# Editing a nanobody against a RelE/ParE family toxin

## The starting interface

The starting design, a 119-residue nanobody, sat mainly on the helices of its target, a type II toxin-antitoxin system RelE/ParE family toxin from a Verrucomicrobiota bacterium. All structures and binding outcomes here came from computation, and none was measured.

Target sequence: MGLEIRLTKRAEEDLNEIFNYVAQDNPDAAERFAQRLLKRTEILRTFPNAGRTFRKRERIRRLVEGPILILYTVHLQARQVEIRRFWHGARGTPKGDDI

Starting nanobody: QVQLAETGGGLVQPGGARTLSCAASESVLGIPKVGWYRQAPGKPRELVAEIYPAGVTRYGDSLKGRFTISRDNAANTVNLQMNNLAPEDTALYYCNARRILRLKFQDYWGQGTQVTVSS

Predicted structure:
């Protein structure tokens, strides 16, 4: 049994915004992309340190799927991974207030 | 949990018009995508129209510009304006909302509203 994955409200919104942005042009491609992104995110249940350290002080890690950065924190005592953002790399590097 | 309710169905003469409304239990601005589908007897369910959060719309291939989907923010509905109706438009019309929640796709369907086109 792996860690629990929890999404912030912002991360839930990000995920849907990304999906709908792609889907308005190509629904089938958006479905396939979203499935890859969800599957990639799910590996964090078993491998919470799969992402690289992104912001050491804030304990933020970064896992990549295509153009999307999965920004998250690991809370071992609570047995949780908190997904804070799904960030499109074309928007540039996220700043502290963005996470 | 999104709940959807369709209204506006009924009997229409050929060449007539009708507006269907889909009311949602959550703000339609907060629901990522809303679509209208229809199912005629003996046929598979097909896409009629869908509207995305940015206002982009998409229509089923067979509808020839006779139908228009829009959001009504004041009424919290997604509406389907149907013009120049013909007998082949007779169907049960469903509202659908789709989003990703907790890393899974969620689809919500209304009960449907019947549109019958006959003289």
């Amino acid at each position: 049994m792996g860690l629990e994955i929890r999404l912030t409200k912002r991360a839930e919104e990000d995920l849907n915004e990304i999906f709908n942005y792609v889907a308005q042009d190509n629904p089938d491609a958006a479905e396939r992309f979203a499935q890859r992104l969800l599957k990639r995110t799910e590996i964090l249940r078993t491998f919470p340190n799969a992402g690289r350290t992104f912001r050491k002080r804030e304990r933020i890690r970064r896992l990549v799927e295509g153009p999307i950065l999965i920004l998250y924190t690991v809370h071992l005592q609570a047995r949780q991974v908190e997904i804070r953002r799904f960030w499109h790399g074309a928007r540039g590097t996220p700043k502290g207030d963005d996470i | 949990q999104v709940q959807l309710a369709e209204t506006g169905g009924g009997l229409v003469q050929p060449g007539g018009a009708r507006t269907l409304s889909c009311a949602a239990s959550e703000s339609v601005l907060g629901i990522p995508k809303v679509g209208w589908y229809r199912q005629a007897p003996g046929k598979p369910r097909e896409l009629v129209a869908e509207i995305y959060p940015a206002g982009v719309t998409r229509y089923g291939d067979s509808l020839k510009g006779r139908f228009t989907i829009s959001r009504d923010n004041a009424a919290n509905t997604v509406n389907l304006q149907m013009n120049n109706l013909a007998p082949e438009d007779t169907a049960l019309y469903y509202c659908n909302a789709r989003r990703i929640l907790r890393l899974k796709f969620q689809d919500y369907w209304g009960q449907g509203t019947q549109v019958t086109v006959s003289s």

Numbering runs sequentially along each chain, without an antibody scheme. The binder's CDR1 touched target N16, CDR2 lay along target N20 to P27, and CDR3 reached a largely hydrophobic patch including target I5, L7, L15, F19 and L38. Each variant was made from the template, the best design up to that point. Edits always refer to the binder.

## CDR2 and CDR3 along the helices

Variant 1 combined Y52->W, R58->L and R98->K. Y52 had rested against target N20, A23 and Q24, R58 had hydrogen-bonded to the backbone of target Q24 and D25, and R98 had formed a salt bridge with target E31. Probably, these edits left the binder holding the target far less tightly. No reliable pose emerged. Leucine cannot make arginine's side-chain hydrogen bonds, and lysine may have been too short for the bridge.

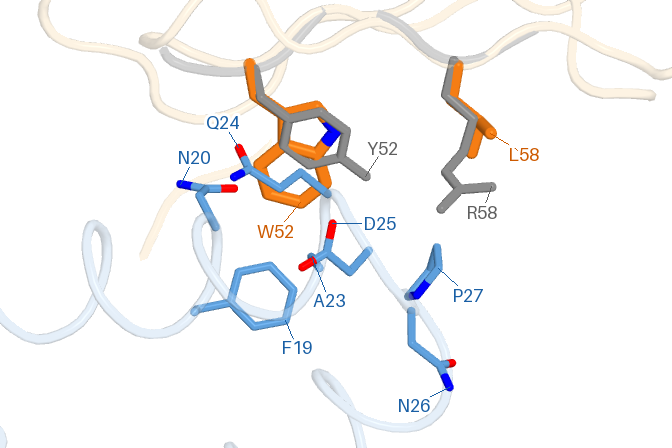
Y52->W and R58->L near target A23, Q24 and P27, with old side chains gray, new ones orange and target residues blue. The close-ups each come from a single predicted structure, whose polar contacts are dashed; a bond that most other predictions lack is treated as absent in the text.

Variant 2 carried A54->Y, V56->T and I100->T. A54 had grazed target Q24, V56 had leaned on it, and I100 had lain against target L15 and F19. Following these edits, predicted binding was much worse than the template's. The binder could not be placed with confidence. Threonine at 100 may have brought a hydroxyl into hydrophobic surroundings.

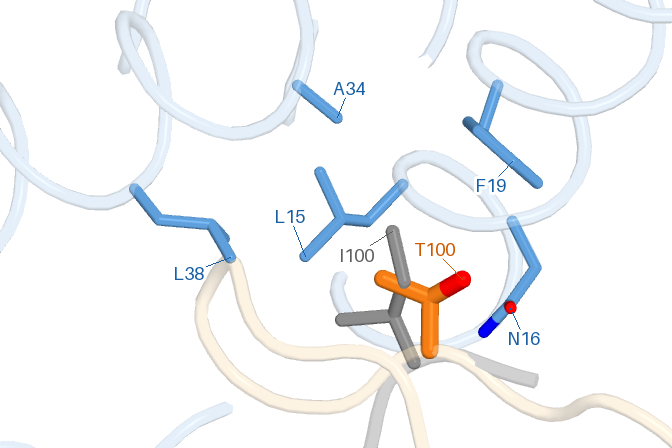
I100->T beside target L15, N16 and F19.

Variant 3 made I100->V, K104->S and F105->S. K104 had brushed target L38, while F105 had covered target F19, E31 and A34, sharing F19 with I100. Note: the edits were expected to weaken the complex greatly. The pose was uncertain, but shrinking both I100 and F105 plausibly left target F19 poorly covered.

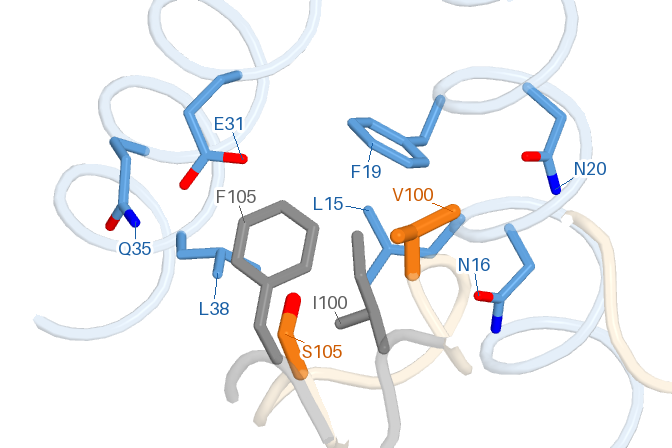
I100->V and F105->S around target L15, F19 and E31.

Variant 4 joined R99->L, at a residue that had only skimmed target N16, to I100->T and F105->L, again the pair around target F19. The binder probably held the target much more loosely, and no dependable pose was found. Leucine kept position 105 hydrophobic but lacked the broad ring, which may have compounded the polar edit at 100.

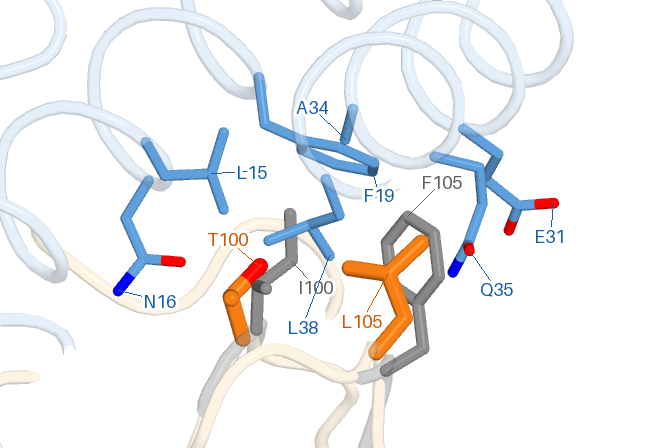
I100->T and F105->L near target L15, F19 and A34.

Variant 5 introduced R98->A, L101->I and L103->A. R98 had paired with target E31, L101 had lightly met target E12, and L103 had nestled among target I5, L7, L38, T41 and E42. After these edits, modelled binding fell far below the template's. The placement was unresolved. Alanines would remove the salt bridge and leave the pocket around 103 largely empty.

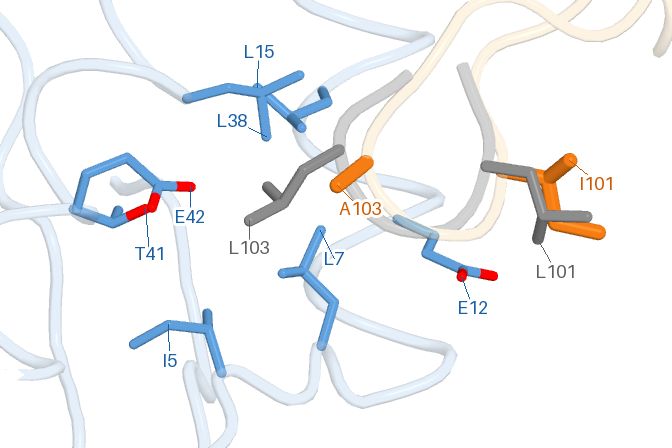
L103->A and L101->I with target I5, L7, E12 and L38.

Variant 6 tried R58->I, R98->F and L103->P, replacing the contacts with the target's Q24 and D25 backbone, its E31 and its pocket. The complex was expected to be much weaker, and no trustworthy pose resulted. Neither isoleucine nor phenylalanine can supply arginine's polar bonds, and proline may have bent CDR3.

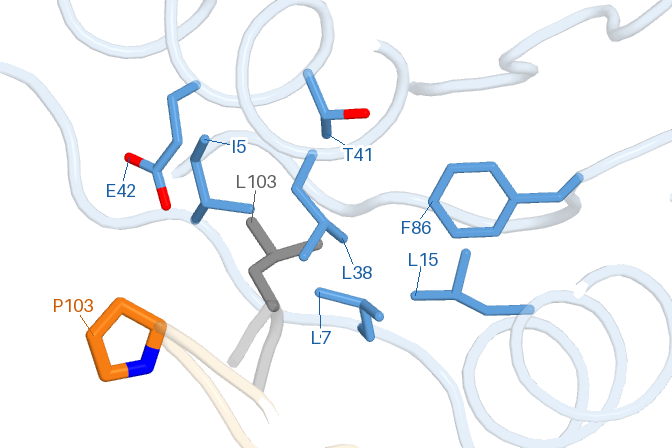
L103->P among target I5, L7, L38 and T41.

Variant 7 comprised Y52->N, R98->T and L101->I, at residues that had met target N20, A23 and Q24, target E31 and, marginally, target E12. These edits probably loosened the binder's hold considerably. With no settled pose, losing both a ring and a salt bridge was only a plausible explanation.

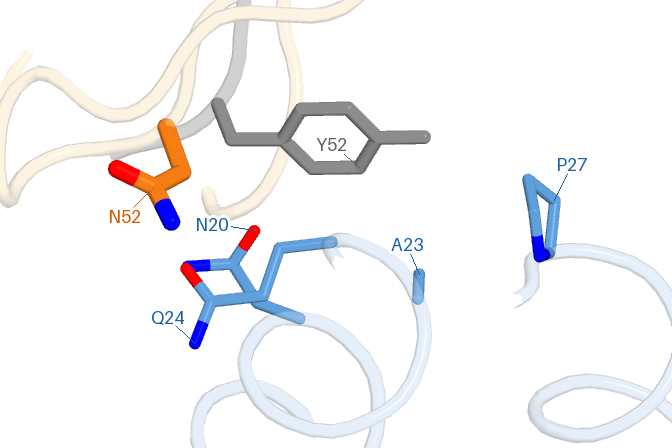
Y52->N facing target N20, A23 and Q24.

## CDR1 and CDR2 near target N16 to P27

Variant 8 brought P32->N, P53->L and A54->Y. P32 had rested on target N16 and P53 on target N20, while A54 had scarcely reached target Q24. Following these edits, the target was predicted to be bound better than by the template, and this variant replaced it.

N32 hydrogen-bonded to target N16 and N20 and touched target F19. L53 stayed on target N20, and Y54 spread over target N20, Y21 and Q24. Y52 shifted from target N20 and Q24 to F19 and P27, while R58 traded its bond to the target's Q24 backbone for a salt bridge with target D28. Pairing amide with amide and covering more helix likely helped, though no edit was isolated. A54->Y had also been in variant 2, so it was no guarantee of improvement.

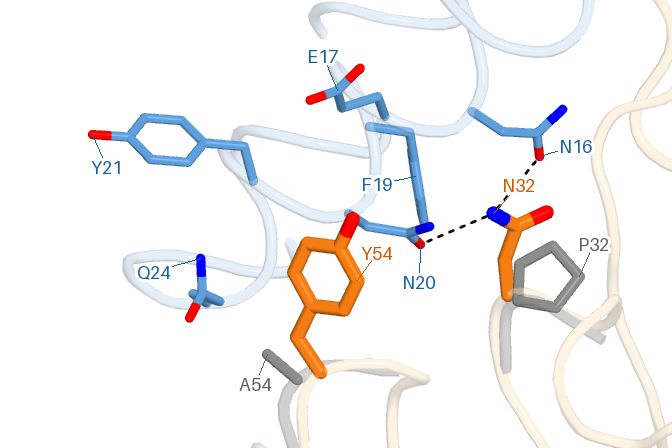
P32->N and A54->Y along target N16, N20, Y21 and Q24.

Variant 9 applied G30->K, V56->P and Q106->V. G30 and Q106 had made no lasting contact, and V56 now only grazed target A23, Q24 and P27. Note: the edits were expected to weaken the complex. P56 settled against target Q24 and P27, binder K33 gained a salt bridge with target E31, and K30 and V106 made no persistent contact. These contacts did not explain the decline.

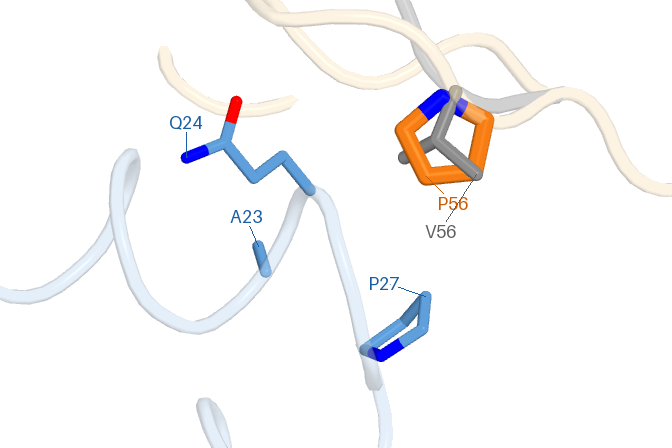
V56->P beside target A23, Q24 and P27.

Variant 10 repeated G30->K and V56->P, this time with K33->R. K33 had been in faint contact with target E31. Probably, this set left the binder holding the target more tightly, and it became the template. P56 again lay on target Q24 and P27, and binder G55 gained a backbone-to-backbone hydrogen bond with target Q24, perhaps because proline stiffened the turn. Y54 left target Y21, and neither K30 nor R33 held a contact. The difference from variant 9 lay in adding K33->R, keeping Q106, or both.

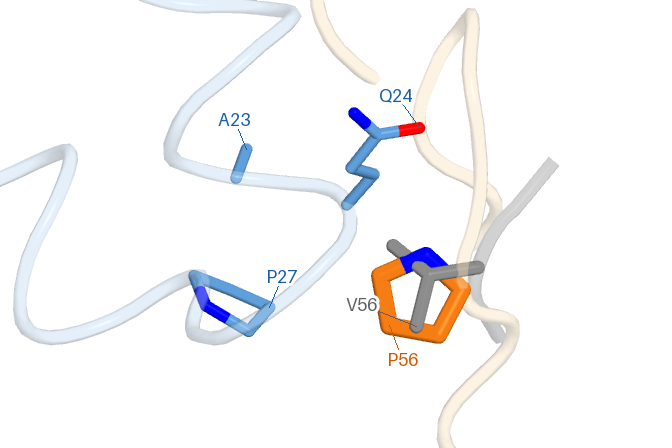
V56->P with target A23, Q24 and P27.

## Rings and polar contacts across the loops

Variant 11 combined N32->V, Y54->H and L103->W. N32 had bonded to target N16 and N20, Y54 had hydrogen-bonded to target E17 while covering target N20 and Q24, and L103 had occupied the pocket. Following these edits, computed binding was far worse than the template's, with no credible pose. Valine cannot make the amide's bonds, and tryptophan may have overfilled the pocket.

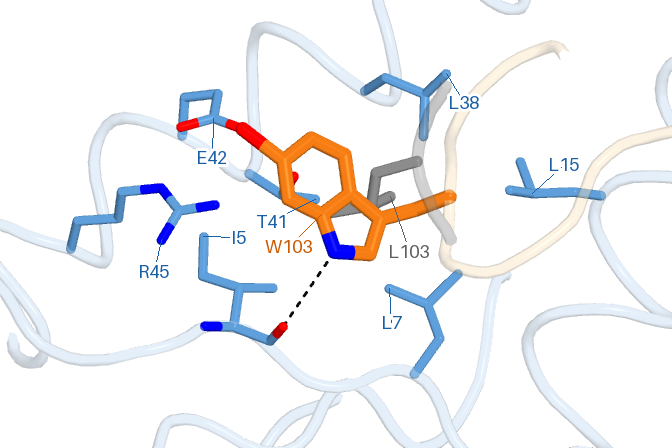
L103->W among target I5, L7, L38 and T41.

Variant 12 made Y52->L, R58->K and R98->Q. Y52 had lain against target F19, A23 and P27, and the arginines had bridged to target D28 and E31. The edits were expected to weaken the complex severely. The pose was undetermined. Losing the ring and the charge at 98 may have mattered more than the conservative edit at 58.

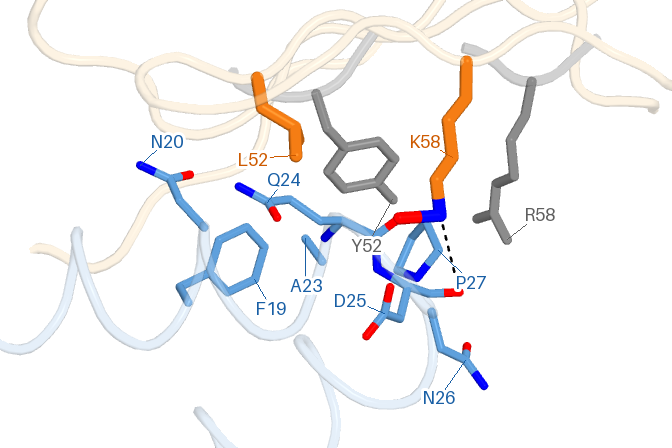
Y52->L and R58->K near target F19, A23 and P27.

Variant 13 carried Y54->R, P56->A and F105->Y. Y54 had bonded to target E17, P56 had rested on target Q24 and P27, and F105 had covered target F19, E31, A34, Q35 and L38. The binder was probably left with a far weaker grip. Y105 and Y52 both hydrogen-bonded to target E31, but the packing at 105 disappeared. R54 did not engage target E17, and G55 lost its bond, although A56 kept proline's contacts. The new polar bonds apparently could not repay these losses.

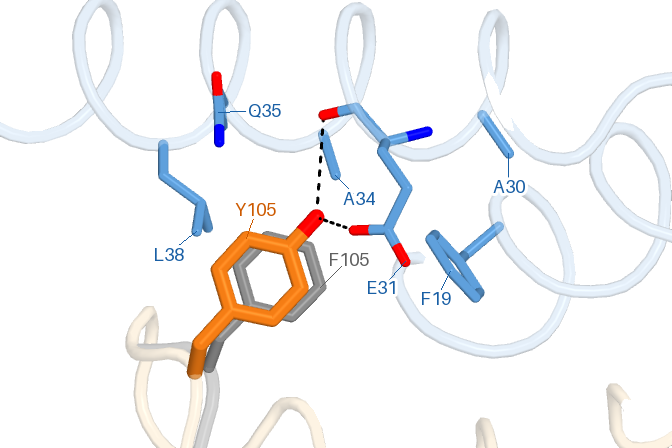
F105->Y beside target F19, E31, A34 and L38.

Variant 14 introduced N32->L, P56->V and R102->S. N32 had bonded to target N16 and N20, P56 had met target Q24 and P27, and the R102 backbone had bonded to target E12. After these edits, predicted binding was much poorer than the template's. L32 touched target N16 and F19 without hydrogen bonds, S102 only skimmed target E12, and V56 kept proline's contacts. Y54 regained target Y21, but G55 lost its bond and F105 left target L38. The missing hydrogen bonds were a likely cause.

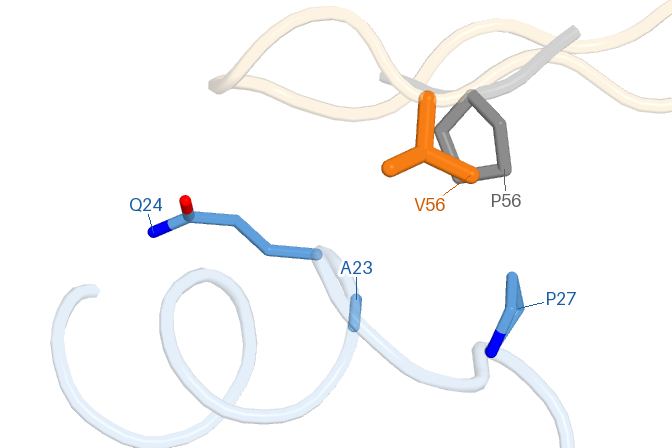
P56->V next to target A23, Q24 and P27.

Variant 15 tried I31->F, T57->I and K104->R. I31 and T57 had made no sustained contact, and K104 had brushed target L38. Note: the edits were expected to strengthen the complex, and the variant became the template. F31 and I57 still held no contact, and R104 only grazed target L38. The G55 bond and the F105 contact with target L38 were lost, so the contacts did not account for the gain.

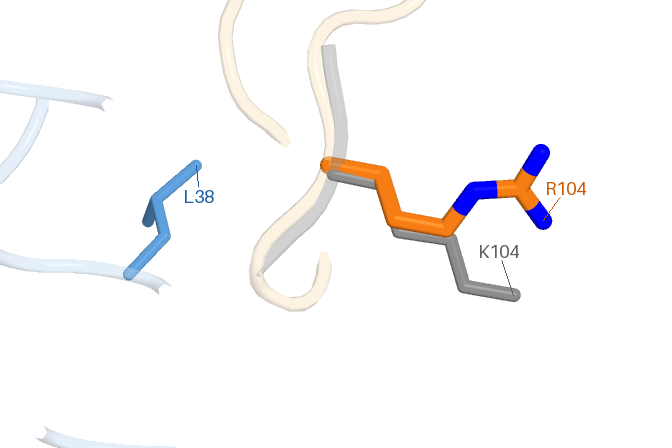
K104->R near target L38.

## CDR3 and the hydrophobic patch

Variant 16 comprised R58->K, I100->V and L103->T. R58 had touched target P27 and bridged to target D28, I100 had lain against target L15, F19 and L38, and L103 had filled the pocket. Probably, these edits left the binder holding the target far less tightly. K58 kept the bridge, but V100 lost target F19 and L38, and T103 hardly reached the pocket walls. Y52 also left target A23, and Y54 left target E17. The shorter CDR3 side chains likely underfilled the patch.

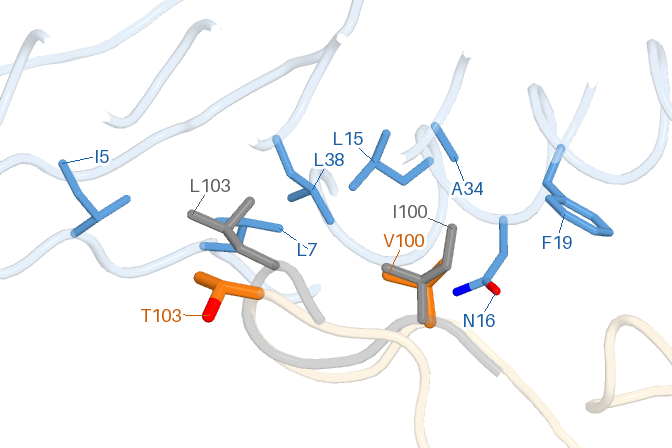
L103->T and I100->V with target I5, L7, L15, F19 and L38.

Variant 17 applied Y54->V, L101->F and L103->D, at residues that had bonded to target E17, grazed target E12 and filled the pocket, respectively. Following these edits, modelled binding dropped far below the template's. V54 kept target N20 and Q24 but lost E17, and F101 added no contact. D103 made only glancing contacts, and I100 slipped off target F19. A short, charged side chain probably suited the hydrophobic pocket poorly.

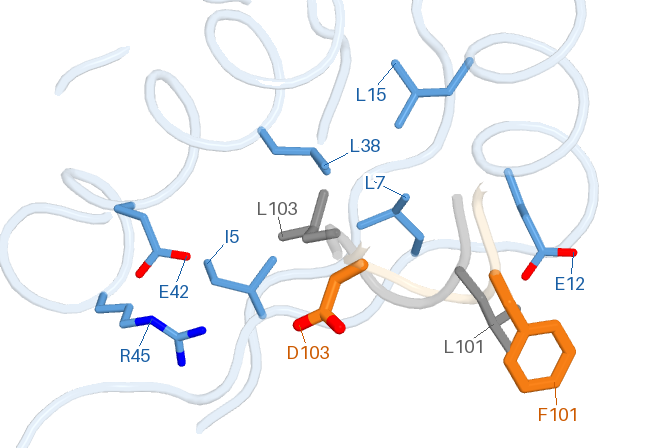
L103->D and L101->F near target I5, L7, E12 and L38.

Variant 18 made Y52->N, L53->R and I100->D. Y52 had covered target F19, A23 and P27, L53 had leaned on target N20, and I100 had met target L15, F19 and L38. The complex was expected to be greatly weakened. No convincing pose formed, plausibly because polar and charged groups replaced three packing side chains.

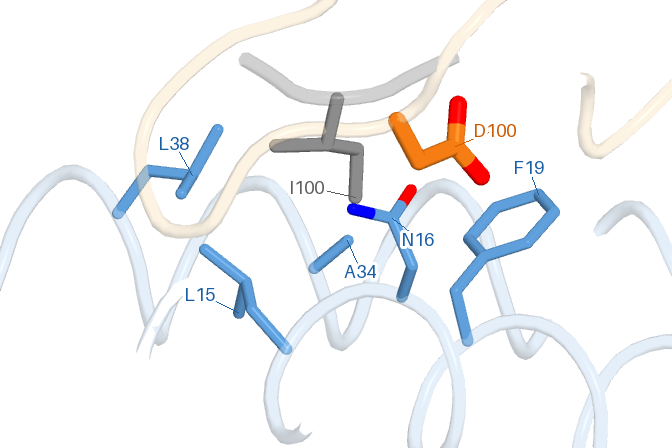
I100->D beside target L15, F19 and L38.

## What the target wants

Variant 15 was the best design overall, with a confidently modelled interface and predicted binding far better than the start's. It carried P32->N, P53->L and A54->Y from variant 8, G30->K, K33->R and V56->P from variant 10, and its own I31->F, T57->I and K104->R.

Final nanobody: QVQLAETGGGLVQPGGARTLSCAASESVLKFNRVGWYRQAPGKPRELVAEIYLYGPIRYGDSLKGRFTISRDNAANTVNLQMNNLAPEDTALYYCNARRILRLRFQDYWGQGTQVTVSS

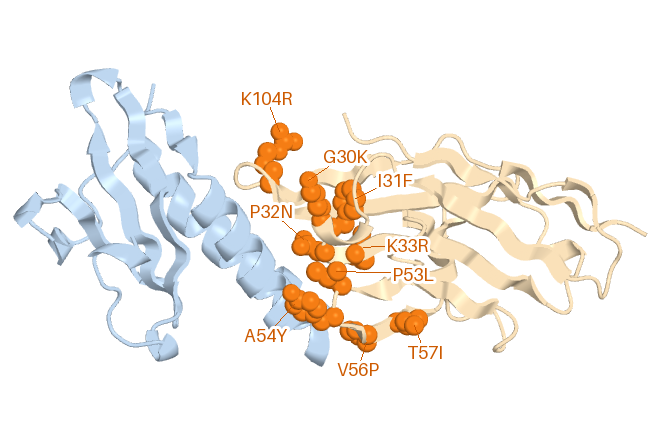
The final complex, with the target pale blue, the binder pale orange and side chains that differ from the start as orange spheres.

Because edits always came in groups, preferences at single positions remain inferences. In CDR3, the predictions favored closely fitting hydrophobic side chains: I100 against target L15, F19 and L38, L103 in the pocket lined by target I5, L7 and L38, and F105 over target F19 and A34. Backbone hydrogen bonds from binder positions 100 and 102 reached target N16 and E12.

Along the helices, they favored an amide at binder position 32 for target N16 and N20, tyrosine at 52 for target F19, A23 and P27, and tyrosine at 54 for target E17, N20 and Q24. Binder L53 and P56 added packing, and arginines at 58 and 98 paired with target D28 and E31.

The predictions argued against shrinking, enlarging or adding polarity to the three hydrophobic CDR3 residues, and against replacing N32, either tyrosine or either bridging arginine. Even conservative swaps at those positions appeared only in variants predicted to bind far worse.